Interviewer: The target is a bacterial DIP1984 family protein: MHTYAAILKKGNGMKLAEALITRASMQTKALEFRSRLENNALVQEGELPTEDPHDLFDEYEQLLKNLENLIARINLTNATTSVDGVTITELIATKDCLKQKVSTYINFINSASQIVSRHRPTEIKIKSTVNVKEFQTKADQFSSELRKLEMKLQELNWTTELI

The starting design is an 88-residue minibinder: MSRKEIALEMLALIFKLLEKIDDLQDEESRRFLRAIYERMIEAFRNKSNLEDMIKVFKDILEEILENYPDYMTPEEIKEMREVIKEVD

The two are predicted to dock like this:
């Protein structure tokens, strides 16, 4: 049986990777409860809902209480676990900003590289504002850094115990 | 690349792709995500060895590629296939 309550009661020794997936799973289940509640809010006169909304809300609120505790523990773990003086929280911020920078470079390079070509390139007068090859080199370097940071974060997720 | 580095790369890619699927917000995608989450949670709880984890991650990546290819960029599909190929 893989209930969220059972998983969270075993928080001793739970790694951050499992905690992150469990949080995502609980958030998905919470959305499913919303649909179940909406489907049982109204019935034809003389009928009963398929599921009792009071029971559904009790289960939903317990799920949210467990989720609240898990979110707080993940955030605390991220804020207090450091590698070389840098917390997981800080590494995530660096990753998110680096991801955005890589996307921006790639999108700009695509725009700057769009050459309306006839059959012969010498007939195309395209005024690029930058050296596209130099920007591609930077984009490649940032993409490599992002990939290494993502791997470092997953190593931390696998080895760090949830507080 | 070591087996551990392969597993970490697979896990990073899985997290990224599951987030994209979650953004779709439809019932079919939520059911798909739940099945994947349960398999990953089970693998971590059972303290699966590295090779078993790599197999679980490979199977998950293959399922994502099979079920959601239209929602991935060509670069993401290429990355996914390269990582799967490194498993053997």

How does it sit?

Designer: Mainly on its first two helices. Helix 1 lies against the target's Met151, Gln154, Glu155 and Trp158, helix 2 runs along the target from Ala17 to Glu32, and helix 3 also reaches Trp158. All the structures and binding changes here are computed, not measured.

Interviewer: Can I order Glu79Asp in the binder without worrying about losing binding?

Designer: Yes, binding should hold steady. Glu79, on helix 4, only grazes the target's Arg147, and the shorter aspartate has no lasting contact, so there seems little to lose. The start remains the running best.

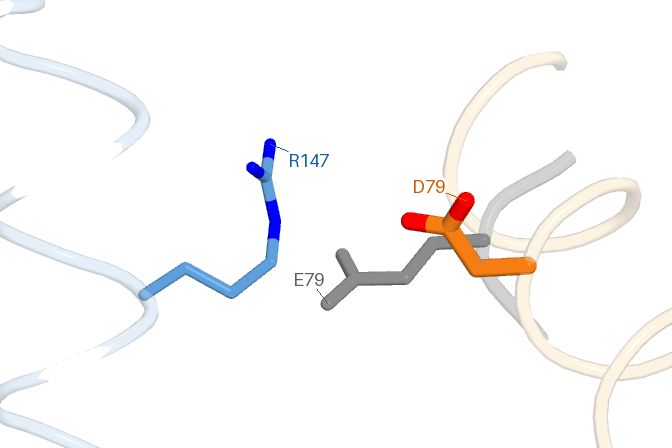
Glu79Asp near Arg147, with the old side chain in gray, the new one in orange and the target's residues in blue. Here and below, any dashes link polar atoms that lie close in one sampled model; the text goes by what most predictions agree on, which may be fewer bonds.

Interviewer: Does Arg34Ile push affinity up or down?

Designer: Up, by prediction. On helix 2, Arg34 forms a salt bridge with the target's Glu32. Isoleucine gives that up but packs against Thr28, Lys29 and Glu32, probably suiting their nonpolar carbons. The binder's Glu27 also gains a hydrogen bond to Ser35, and its Glu38 a salt bridge to Lys29. This variant becomes the running best.

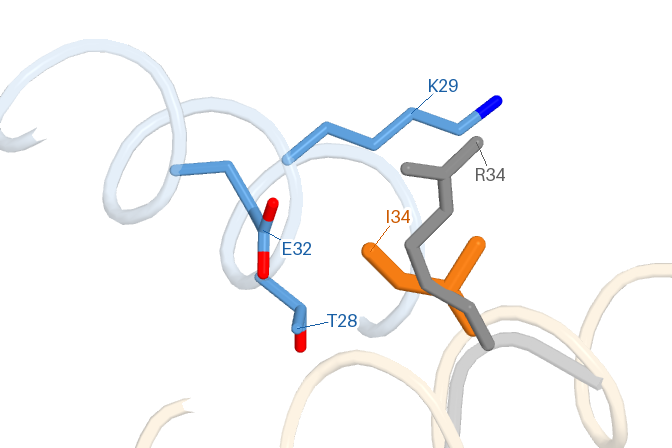
Arg34Ile with the target's Thr28, Lys29 and Glu32.

Interviewer: Is Leu8Gly bad news for binding?

Designer: Yes, the prediction is bad news. Leu8, on helix 1, nestles among the target's Met151, Gln154, Glu155 and Trp158, whereas glycine just brushes Gln154 and Trp158. The binder's Leu11 and Phe15 also lose Gln154, and its Lys4 loses a salt bridge to Glu155. Removing the side chain likely leaves a hollow and loosens the helix, so leucine stays.

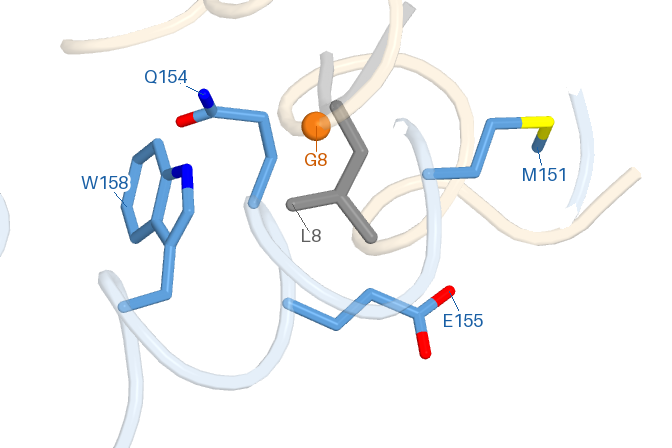
Leu8Gly with the target's Met151, Gln154, Glu155 and Trp158.

Interviewer: I only have budget for variants that improve binding. Does Glu27Asn qualify?

Designer: It doesn't; predicted binding is flat. Glu27, on helix 2, hydrogen-bonds to the target's Ser35, while asparagine only skims Ser35 and Glu32. A new salt bridge from the binder's Glu19 to the target's Lys99 may compensate, or the hydrogen bond may be worth little. The swap is not kept.

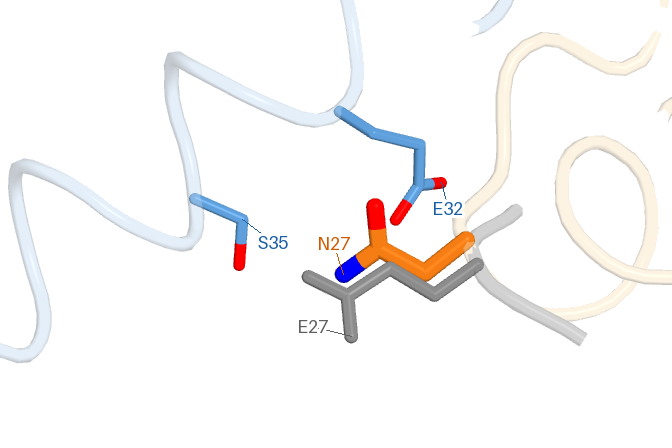
Glu27Asn with the target's Glu32 and Ser35.

Interviewer: Is Glu19Asp safe to order?

Designer: Yes, binding is expected to stay level. In the running best, Glu19 on helix 1 hardly reaches the target's Lys99. Aspartate keeps the charge but holds no steady contact, which suggests this pairing is marginal. Glu19 stays.

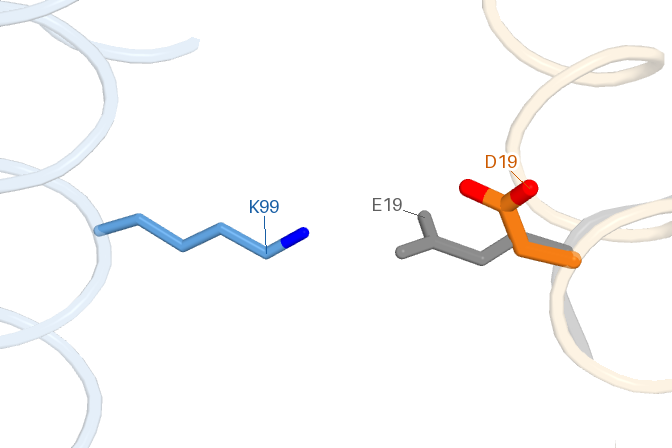
Glu19Asp near the target's Lys99.

Interviewer: Which way does Met40Val move affinity?

Designer: Down, in the model. Both side chains pack against the target's Ile21 from helix 2, so the contacts don't explain the drop. Valine is shorter and less comfortable in a helix, either of which might matter. Methionine stays.

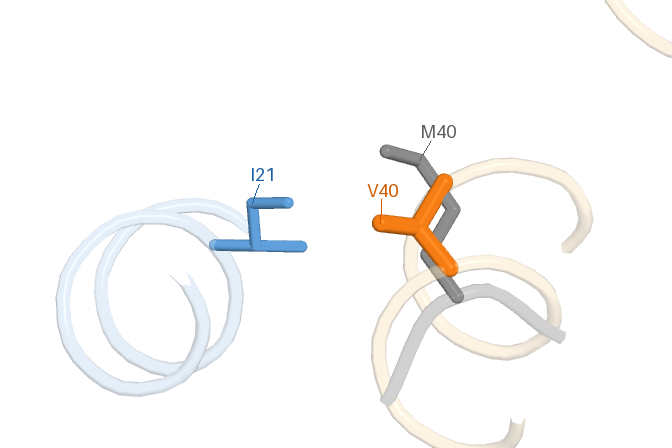
Met40Val with the target's Ile21.

Interviewer: Would Phe44His be bad news?

Designer: Yes, binding is predicted to weaken. Phe44, on helix 2, touches the target's Ala17, Glu18, Ile21 and Trp158, linking both stretches of the site. Histidine keeps only Glu18 and Trp158. A smaller, more polar ring seems a poor match for this largely greasy spot, and the running best is unchanged.

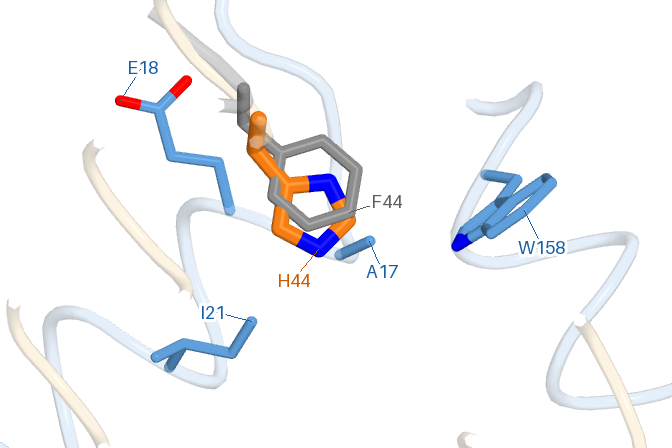
Phe44His with the target's Ala17, Glu18, Ile21 and Trp158.

Interviewer: Does Glu9Lys earn a place in my budget?

Designer: No, computed binding is about the same. Glu9, on helix 1, makes a salt bridge with the target's Arg147 and leans on Met151. Lysine holds neither, and the binder's Arg45 loses the target's Ile7. Apparently these contacts add little, as is common for exposed salt bridges. The swap isn't carried forward.

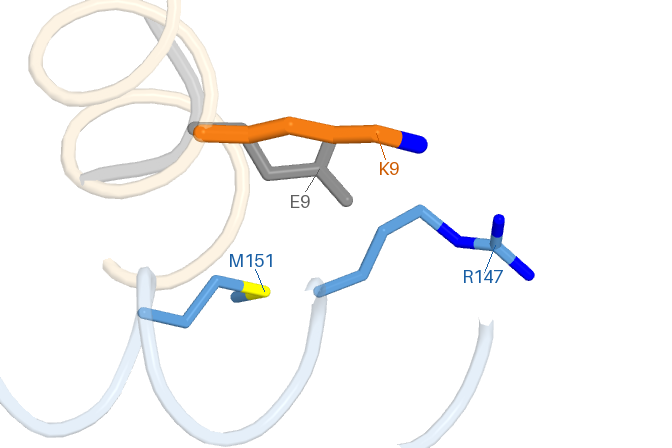
Glu9Lys with the target's Arg147 and Met151.

Interviewer: Can I order Tyr37Lys without risking binding?

Designer: No, binding is predicted to fall sharply. Tyr37, on helix 2, lies over the target's Ile21, Ala24 and Ser25. Lysine reaches the same residues and adds a hydrogen bond to Thr28, though the binder's Glu27 loses its bond to Ser35. Presumably a thin, charged chain cannot cover this uncharged patch as a broad ring does. Tyrosine stays.

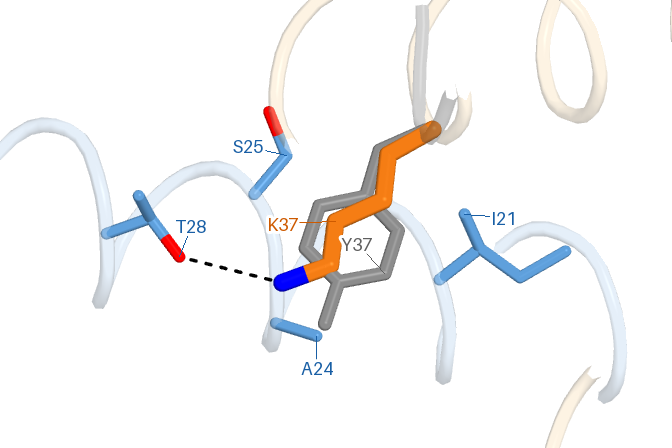
Tyr37Lys with the target's Ile21, Ala24, Ser25 and Thr28.

Interviewer: Does Lys4Arg send affinity up or down?

Designer: Neither direction, the prediction suggests. Both residues form a salt bridge from helix 1 to the target's Glu155, so either positive group seems to serve. The running best keeps lysine.

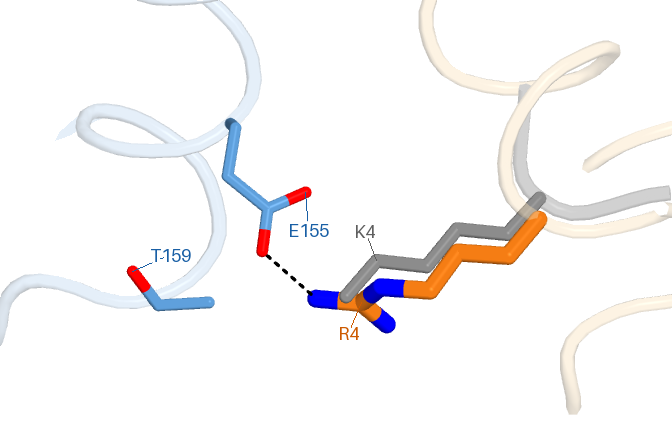
Lys4Arg with the target's Glu155 and Thr159.

Interviewer: Is Phe15Leu bad news for the binder?

Designer: No, it's predicted to be good news. Phe15, on helix 1, packs against the target's Ile21 and Gln154, while leucine touches them only lightly, so the contacts don't account for the gain. Perhaps the smaller side chain lets its neighbours settle better. This is the new running best, with Ile34 and Leu15.

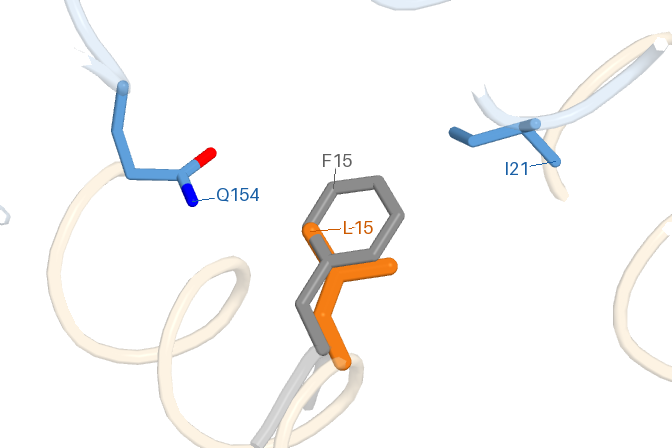
Phe15Leu with the target's Ile21 and Gln154.

Interviewer: Does Leu8Tyr qualify as an improvement worth paying for?

Designer: It qualifies; predicted binding goes up. Tyrosine meets the same target residues as leucine: Met151, Gln154, Glu155 and Trp158. Its larger ring plausibly fills the space better, which fits the loss with glycine. Elsewhere, the binder's Leu33 gains packing on Thr28, and its Lys4 stops packing against Glu155. Tyr8 joins the running best.

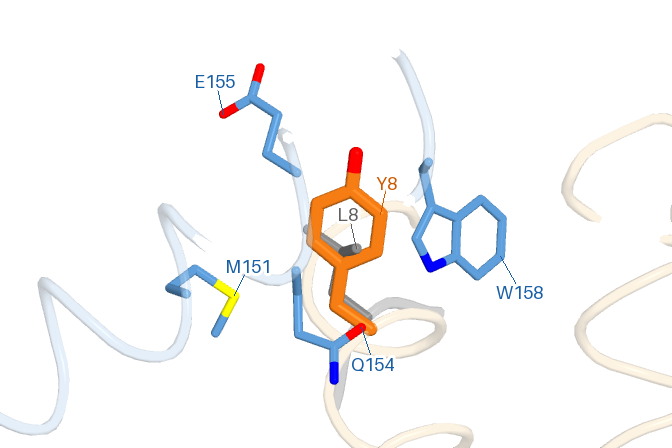
Leu8Tyr with the target's Met151, Gln154, Glu155 and Trp158.

Interviewer: Could I order Ile34Glu and keep my binding?

Designer: No, a large drop is expected. In place of isoleucine's packing on the target's Thr28, Lys29 and Glu32, glutamate forms a salt bridge with Lys29 but brings its negative charge close to Glu32. The binder's Glu38 loses its own bridge to Lys29, and its Leu33 loses Thr28. Repulsion and lost packing likely outweigh the new pair. Ile34, which also beats arginine, stays.

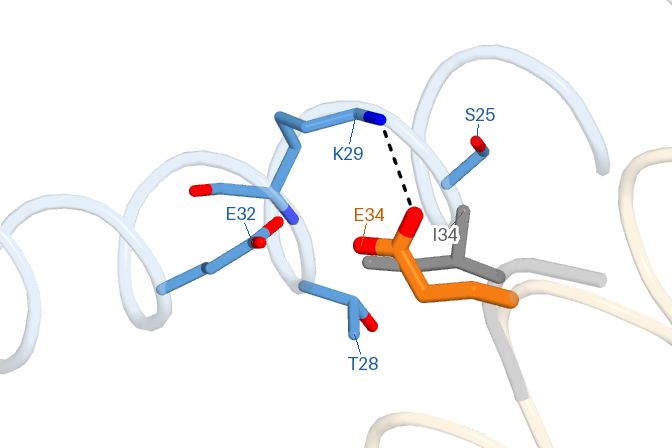
Ile34Glu with the target's Ser25, Thr28, Lys29 and Glu32.

Interviewer: Where does Asp22Leu take affinity?

Designer: Neither up nor down, as modelled. Asp22, on helix 1, grazes the target's Thr28, and leucine grazes Thr28 and Leu31. The binder's Leu11 picks up Ile21, but position 22 seems too peripheral for a greasy side chain to pay off. Aspartate stays.

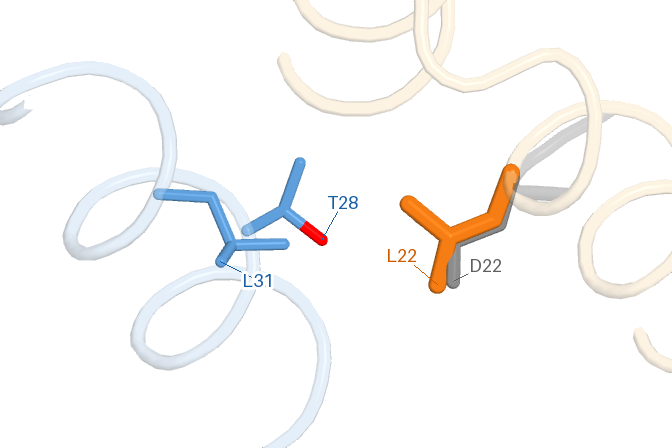
Asp22Leu with the target's Thr28 and Leu31.

Interviewer: Is Arg30Leu bad news?

Designer: No, the prediction is neither good nor bad. Arg30, on helix 2, packs against the target's Thr28 and Leu31; leucine does too, and adds Glu32. The binder's Gln25 gains a hydrogen bond to the target's Arg34 and its Leu11 gains Ile21, while its Ala7 loses Trp158. Arginine's carbon chain may already supply the packing needed. The running best is unchanged.

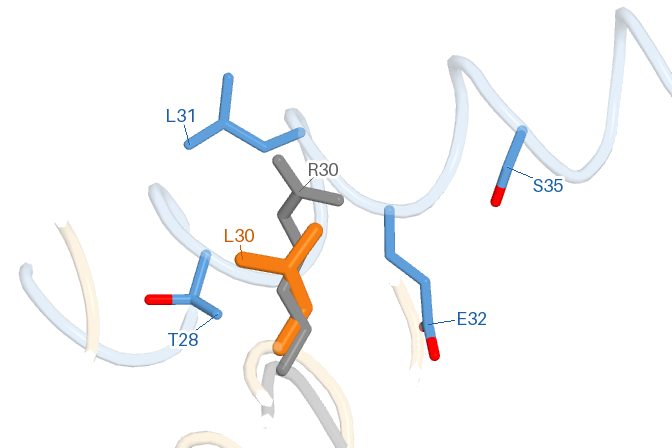
Arg30Leu with the target's Thr28, Leu31, Glu32 and Ser35.

Interviewer: Which design comes out best overall?

Designer: The one carrying Arg34Ile, Phe15Leu and Leu8Tyr. It is predicted to bind far better than the start, with a confidently modelled interface. Its sequence is: MSRKEIAYEMLALILKLLEKIDDLQDEESRRFLIAIYERMIEAFRNKSNLEDMIKVFKDILEEILENYPDYMTPEEIKEMREVIKEVD

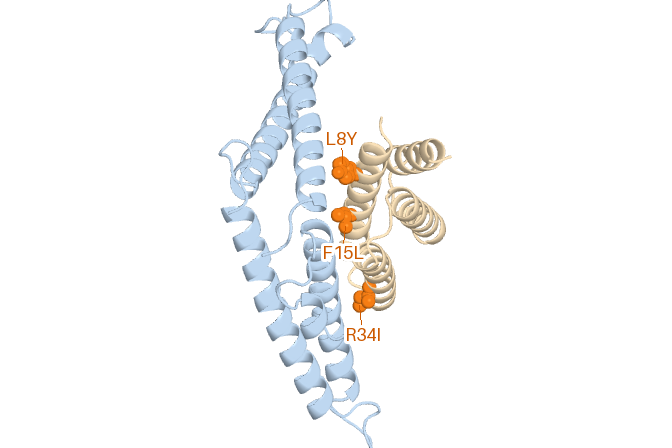
The final complex, with the target in pale blue, the binder in pale orange and the side chains that differ from the start as orange spheres.

Interviewer: So what does this target want from a binder?

Designer: The predictions favor broad, uncharged packing. On the binder, that means a large side chain such as tyrosine at position 8, against the target's Met151 to Trp158 stretch, and nonpolar isoleucine at 34, against Thr28, Lys29 and Glu32. Around the target's Ile21, they favor tyrosine at 37, methionine at 40 and phenylalanine at 44. Bigger isn't always better, since leucine is preferred to phenylalanine at 15.

They argue against emptying position 8, shortening 40 to valine, putting a polar ring at 44, or placing lysine at 37 or glutamate at 34, even when a new hydrogen bond or salt bridge appears. The swaps tried at binder positions 4, 9, 19, 22, 27, 30 and 79 leave predicted binding about where it is.